# Substitutions in a nanobody modelled against an acyl carrier protein

The target, an acyl carrier protein from Bacteroidales: MEFDEIKAIAFMRANSGIDTTAYDDDQLLNIIDIIWDFYEENGLLDIDADEEMDDEEDILDDLVAYATRMLKKDKQAKVDSLHIKPLIEAEIAYEQTLEPS

The starting nanobody: QVQLQESGGGSVQAGGSLRLSCVASGSIGYIHRMDWYRQAPGKQRELVAGITRSGITKYGDFVKGRFTISRDNAKNTVYLQMDSLKPEDTAVYYCAALELVYRRSAKEYWGHGTQVTVSS

Folding the sequences together gives this model.
Amino acid sequence: MEFDEIKAIAFMRANSGIDTTAYDDDQLLNIIDIIWDFYEENGLLDIDADEEMDDEEDILDDLVAYATRMLKKDKQAKVDSLHIKPLIEAEIAYEQTLEPS
Amino acid sequence: QVQLQESGGGSVQAGGSLRLSCVASGSIGYIHRMDWYRQAPGKQRELVAGITRSGITKYGDFVKGRFTISRDNAKNTVYLQMDSLKPEDTAVYYCAALELVYRRSAKEYWGHGTQVTVSS
């Protein structure tokens, strides 16, 4: 299965453990955008490569810090800082459900 | 599964301007980044500009502020405004798109290219 932002958003709502009814889909999509920007900026994005089984590096703290900075710069974001980590963890969990074979 | 179609190429005098467009169609998921590359005869393909869905941009060193990349996410379209064109900008310009697939992974798609010719 390939990454689908509509499914990713639905997964984040169901699996983050927070009440997401305060956030519209664009706010959650912005978090998705930030996550993948971080992957590329830090050499963590694998493009057209063979399957990599070894993505176990602990990047979560750095990613949360990055997202916190980006969301504070965005006057329209308005995401509670306590929700950033659980939302990111849920998006990462969605990515992991998509593994081929 | 993603098709990219470039348009807006053509011939122009040095100092002129052109605007390239590239639309993505087909079975589209999430497109993280869209890029413009160019290739002149006998040269290696080189990045002209790229833009992420969130709006982060990068430019090749040779651009020096003359080109501007922009993106309309709702239309899956990327644009390249090229100003102050020089004969050395003559090349085939290619659109590329980076579509997310799974766990920190993406697939790259390429358009067929559009010719830009700048006469002195």
């Amino acid at each position: 299965m390939e990454f689908d932002e509509i499914k990713a958003i639905a997964f984040m709502r169901a699996n983050s453990g927070i009440d997401t009814t305060a956030y519209d889909d664009d706010q959650l999509l912005n978090i998705i955008d930030i996550i993948w920007d971080f992957y590329e900026e830090n050499g963590l994005l694998d493009i057209d490569a063979d399957e990599e089984m070894d993505d176990e590096e602990d990047i979560l703290d750095d990613l949360v810090a990055y997202a916190t900075r980006m969301l504070k710069k965005d006057k329209q974001a308005k995401v509670d800082s306590l929700h950033i980590k659980p939302l990111i963890e849920a998006e990462i969990a969605y990515e992991q459900t998509l593994e081929p074979s | 599964q993603v098709q990219l179609q470039e348009s807006g190429g053509g011939s122009v005098q040095a100092g002129g301007s052109l605007r390239l467009s590239c639309v993505a169609s087909g079975s589209i998921g999430y497109i993280h980044r869209m890029d413009w590359y160019r290739q002149a005869p006998g040269k290696q393909r080189e990045l002209v500009a790229g833009i992420t869905r969130s709006g982060i941009t990068k430019y090749g060193d040779f651009v020096k502020g003359r080109f501007t990349i922009s993106r309309d996410n709702a239309k899956n379209t990327v644009y390249l405004q090229m100003d102050s064109l020089k004969p050395e900008d003559t090349a085939v310009y290619y659109c590329a798109a980076l579509e997310l697939v799974y766990r920190r992974s993406a697939k790259e798609y390429w358009g067929h290219g559009t010719q830009v010719t700048v006469s002195s």

The site centred on an acidic helix of the target, where D33, D37 and E40 lay among the hydrophobic L29, I32 and W36. The binder's CDR1 and CDR2 faced this helix, while CDR3 reached the target's N-terminus, its loop around D46 and its C-terminal end.

Nothing was measured in the laboratory; all structures and outcomes were computed. Each variant was compared with the parent sequence, the best design up to that point. Numbering is sequential along each chain, not by an antibody scheme.

## 1. L100Y

Of the starting sequence and its L100Y variant, the better predicted binder was the starting sequence. Both side chains packed from CDR3 on the target's F3 and W36, so the contacts did not explain the loss, although tyrosine may have been too bulky.

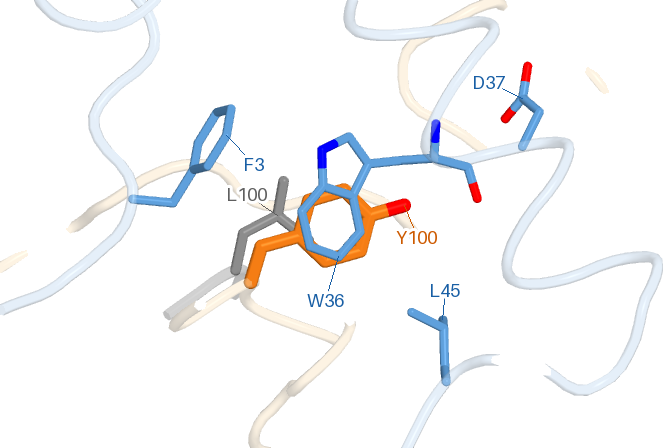
L100Y near target F3 and W36, with the old side chain gray, the new one orange and target residues blue. In every panel, a dashed line is a polar contact in that particular model; the description keeps to bonds found in a majority of the models.

## 2. H32Y/T52R

After H32Y/T52R, predicted affinity was higher, and this variant became the parent sequence. In CDR1, Y32 still packed on the target's W36 but hydrogen-bonded to D37 instead of E40. In CDR2, threonine had only grazed the helix, whereas the longer, positive R52 formed a salt bridge with target D37. Either substitution could have contributed.

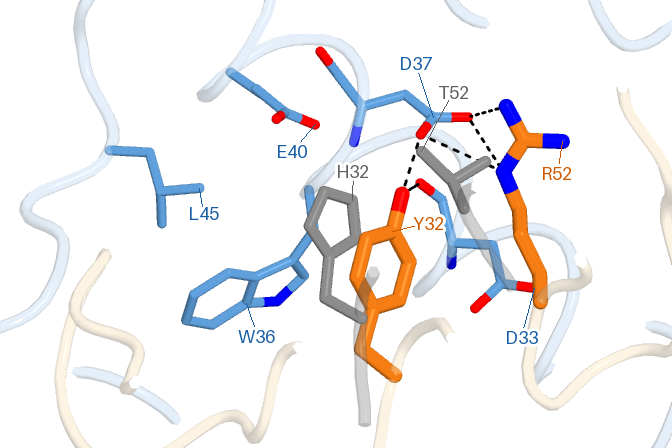
H32Y and T52R near target D33, W36, D37 and E40.

## 3. Y30R/S54G

Modelling suggested that, upon Y30R/S54G, the binder lost much affinity. In CDR1, R30 gained a salt bridge with the target's E2 but gave up tyrosine's packing on E5 and L29. In CDR2, glycine removed a side-chain hydrogen bond to target D33. The new charge pair apparently could not offset these losses.

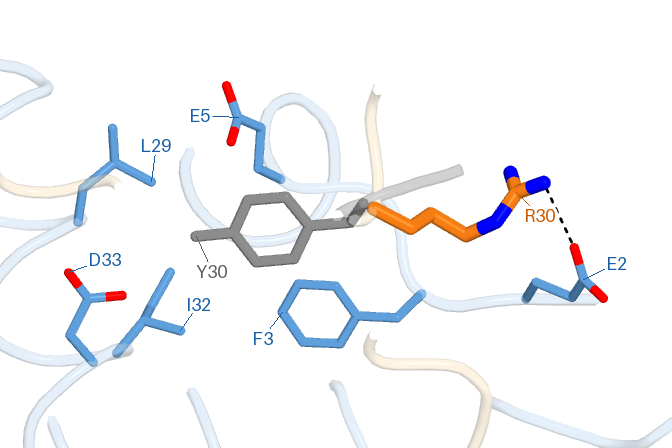
Y30R near target E2, F3, E5 and L29.

## 4. R33P/Y102D

With R33P/Y102D in the sequence, computed affinity was lower. Proline removed a CDR1 salt bridge with the target's E40. In CDR3, D102 hydrogen-bonded to the backbone of target S101 but lost tyrosine's packing on M1, E2 and P100. Both substitutions also made the binder more negative, probably a drawback against an acidic surface.

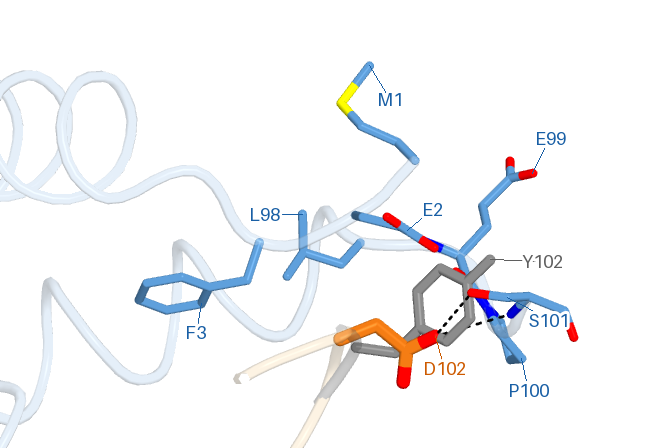
Y102D near target M1, E2, L98, P100 and S101.

## 5. Y30F/R103Y

The Y30F/R103Y binder was expected to bind about as tightly as the parent sequence, which was kept. F30 reproduced tyrosine's packing on the target's F3, E5 and L29, suggesting that the hydroxyl was dispensable. In CDR3, Y103 traded a salt bridge with target E99 for a backbone hydrogen bond with E95 and packing on Q96.

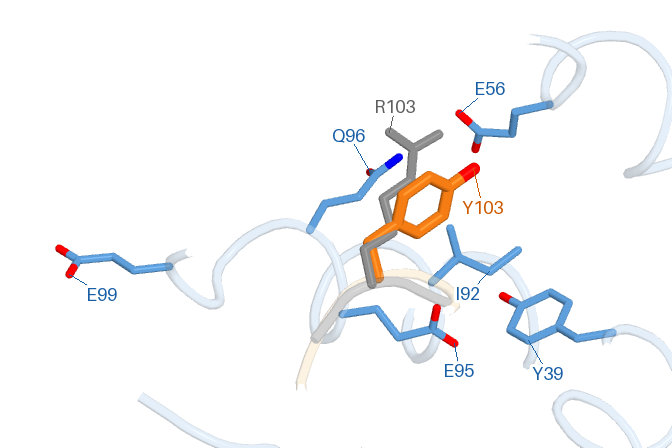
R103Y near target E95, Q96 and E99.

## 6. G29S/E99Q/L100A

Once G29S/E99Q/L100A was made, the modelled interaction was strengthened, giving a new parent sequence. S29 hydrogen-bonded to the backbone of target F3 and packed on D4, where glycine had made no steady contact. Q99 removed a negative charge beside target E2. A100 still packed on target F3 and W36, and both it and the binder's Y30 gained backbone hydrogen bonds with F3. Together, the substitutions seemed to seat the target's N-terminus more closely.

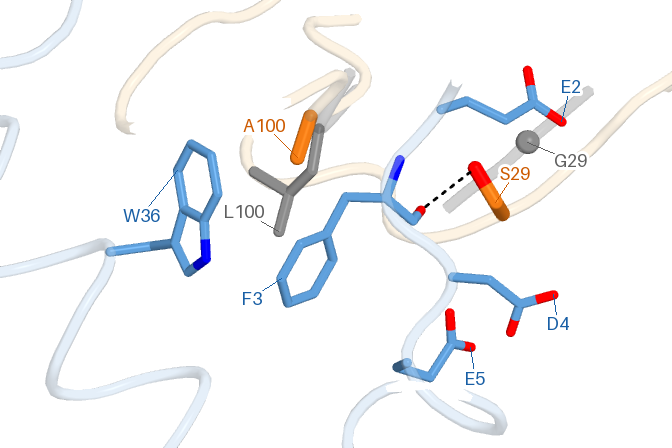
G29S and L100A near target F3, D4 and W36.

## 7. V101F

Between the parent sequence and V101F, neither was clearly the better predicted binder, so the parent stayed. Valine's backbone hydrogen bond with target F3 gave way to ring packing on M1 and E2, while the binder's Y102 gained a backbone hydrogen bond with M1. The exchange appeared roughly even.

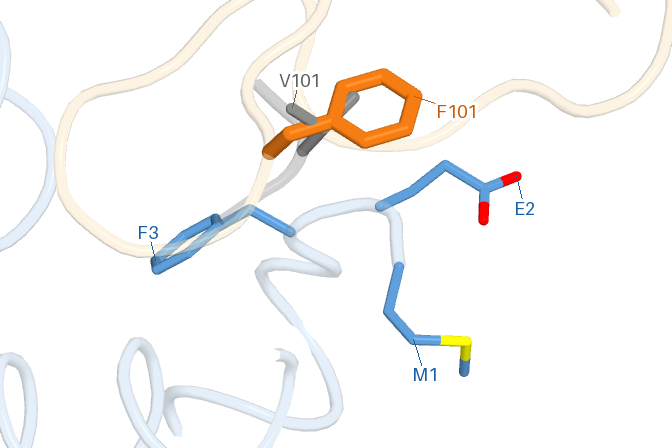
V101F near target M1, E2 and F3.

## 8. R52N/S54N

After R52N/S54N, predicted affinity was lower. In the current parent, R52 formed salt bridges with the target's D37, E40 and E41, whereas the short, neutral asparagine only hydrogen-bonded to D37. N54 kept serine's hydrogen bond to that same aspartate, making position 52 the likelier cause.

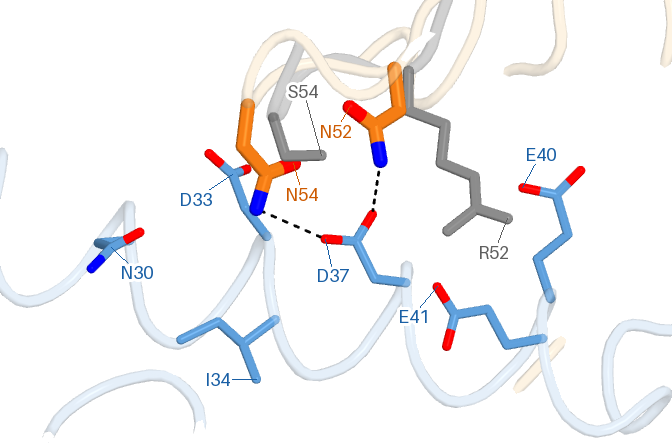
R52N and S54N near target D37, E40 and E41.

## 9. R33S/R104L/S105R

Modelling suggested that the binder lost affinity upon R33S/R104L/S105R. S33 lacked the salt bridge with target E40. In CDR3, L104 kept arginine's contacts with target Y39 and D46 but lost L44, M53, I59 and E95. R105 packed on target D46 and M53, more than serine had done, but formed no compensating salt bridge.

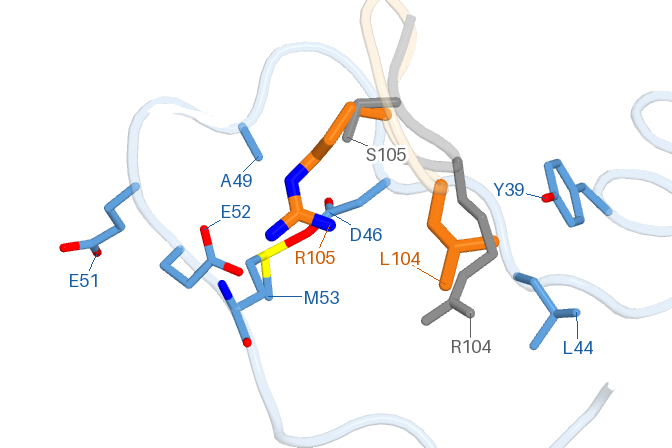
R104L and S105R near target Y39, L44, D46 and M53.

## 10. Y32L/V101A

With Y32L/V101A in place, computed affinity was essentially unchanged, and the parent sequence was retained. L32 lost tyrosine's hydrogen bonds to target D37 and E40 but still packed on W36 and L45, suggesting that hydrophobic contact mattered more here. A101 lost the backbone hydrogen bond with target F3 and made only glancing contacts.

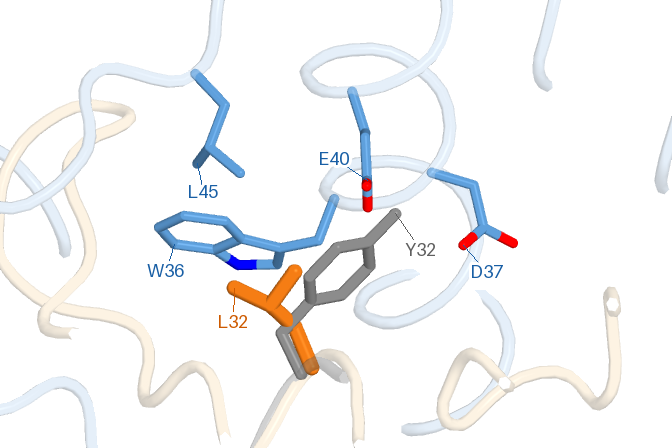
Y32L near target W36, D37, E40 and L45.

## 11. R52K/R53Y/L98S

The R52K/R53Y/L98S binder was expected to bind less tightly than the parent sequence. K52 kept salt bridges with the target's D37 and E41 but not E40. Y53 packed on target L29 without arginine's salt bridge to D33, and S98 lost leucine's packing on target I47. Any of these losses could have been responsible.

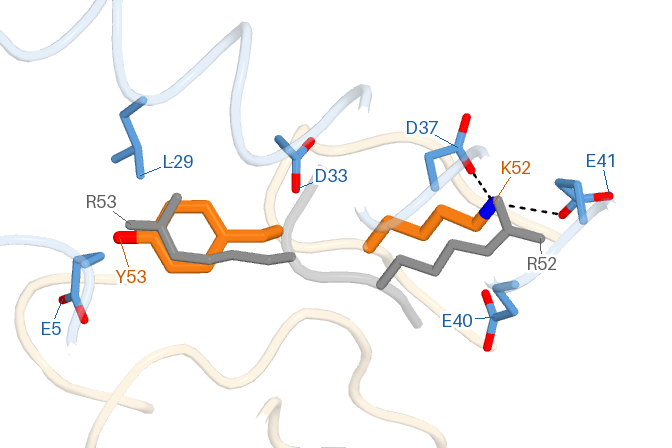
R52K and R53Y near target L29, D33, D37, E40 and E41.

## 12. R52N/Y102Q

Once R52N/Y102Q was made, the modelled interaction was weakened. N52 again replaced the salt bridges with a hydrogen bond to target D37. Q102 hydrogen-bonded to the backbone of target E99 but lost the ring's packing on target L98. The binder's Y30 and A100 also lost their backbone bonds with target F3, so the effects extended beyond the substituted positions.

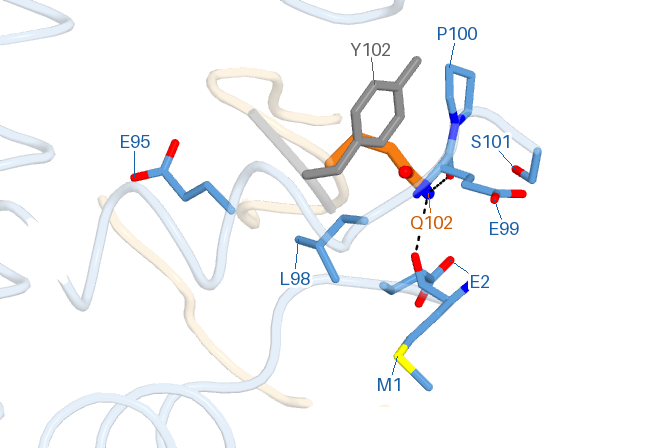
Y102Q near target L98, E99 and P100.

## 13. Y30H/R52E/Q99S

Of the parent sequence and Y30H/R52E/Q99S, the parent was by far the better predicted binder. E52 put a negative charge near the target's D33 and D37, probably turning attraction into repulsion. H30 stayed against target F3 but lost tyrosine's contacts with E5, I32, D33 and W36, and S99 lost glutamine's packing on target E2.

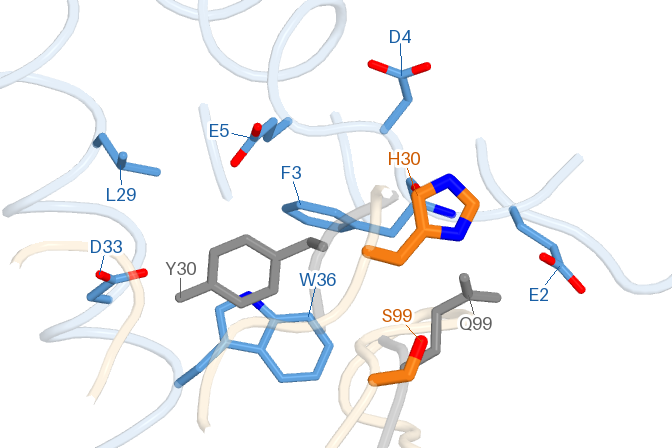
Y30H and Q99S near target E2, F3, D33 and W36.

## 14. R104I

After R104I alone, predicted affinity was lower. Isoleucine kept most of arginine's contacts but no longer reached target I59, and the neighbouring R103 lost its salt bridge with target E99. Arginine's length, or its charge in these acidic surroundings, may have mattered, since leucine also lacked both.

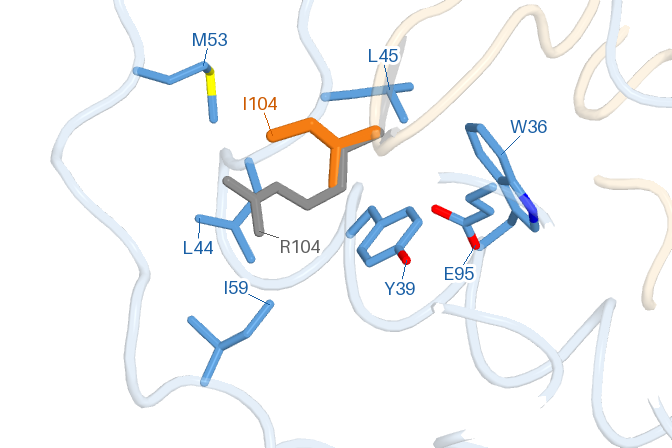
R104I near target Y39, L44, M53 and I59.

## 15. A106L

Modelling suggested that the binder gained affinity upon A106L, and this variant became the parent sequence. Leucine kept alanine's backbone hydrogen bond from CDR3 to target D46 and added packing on L45 and I47, plausibly covering hydrophobic surface beyond a methyl group's reach. Nearby, the binder's R104 exchanged a backbone hydrogen bond to target E95 for a salt bridge.

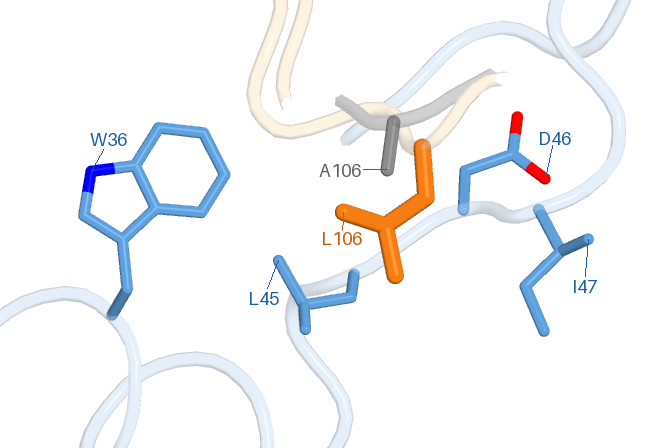
A106L near target L45, D46 and I47.

## 16. S29Y

With S29Y in the sequence, computed affinity was about the same, so serine was kept. Tyrosine gave up the hydrogen bond to the backbone of target F3 but packed on E2 as well as D4, apparently a comparable way to hold the N-terminus.

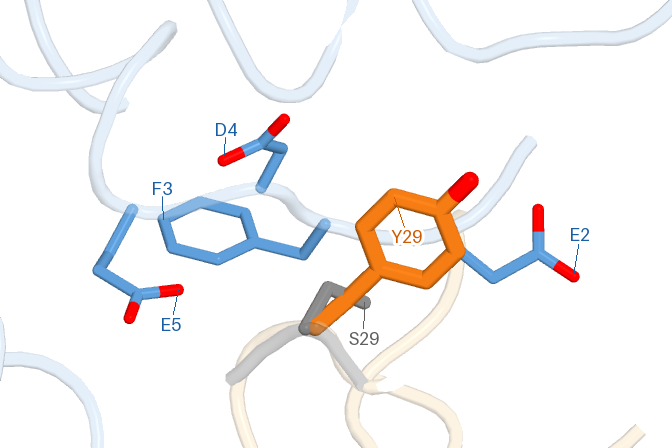
S29Y near target E2, F3 and D4.

## 17. Y30H/R53N/L98V

The Y30H/R53N/L98V binder was expected to bind far less tightly than the parent sequence. H30 kept contact with target F3 and E5 but lost I32, D33 and W36. N53 reduced the salt bridge with target D33 to a hydrogen bond and lost L29, while the shorter V98 no longer reached target I47. All three binder loops thus gave up contacts.

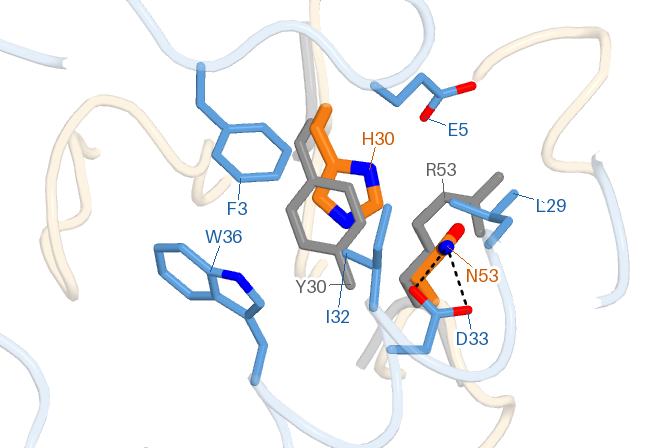
Y30H and R53N near target F3, L29, I32, D33 and W36.

## The resulting design

The best design was variant 15, carrying G29S/H32Y/T52R/E99Q/L100A/A106L. Its interface was modelled with confidence, and it was predicted to bind far better than the starting nanobody.

Its sequence: QVQLQESGGGSVQAGGSLRLSCVASGSISYIYRMDWYRQAPGKQRELVAGIRRSGITKYGDFVKGRFTISRDNAKNTVYLQMDSLKPEDTAVYYCAALQAVYRRSLKEYWGHGTQVTVSS

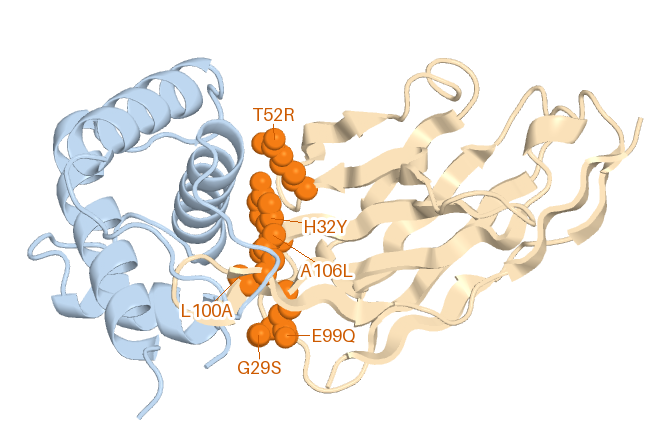
The whole final complex, with the target pale blue, the binder pale orange and side chains that differ from the start as orange spheres.

## What the target wants from a binder

The predictions favoured positive charge against the acidic helix: arginine at binder position 52 for the target's D37, E40 and E41, at 53 for D33, and at 33 for E40. Position 30 favoured tyrosine or phenylalanine against target F3, and 32 accepted tyrosine or leucine against W36. In CDR3, the preferred residues were leucines at 98 and 106 for the target's hydrophobic loop, a small residue at 100, neutral glutamine at 99, tyrosine at 102 and arginine at 104. Positions 29, 101 and 103 were more tolerant.

Most of these preferences were inferred from combined substitutions. Single substitutions directly supported leucine at 106 and argued against tyrosine at 100 and isoleucine at 104. More broadly, the predictions disfavoured acidic side chains facing the target's carboxylates, loss of the helix-facing arginines, and histidine or arginine at position 30.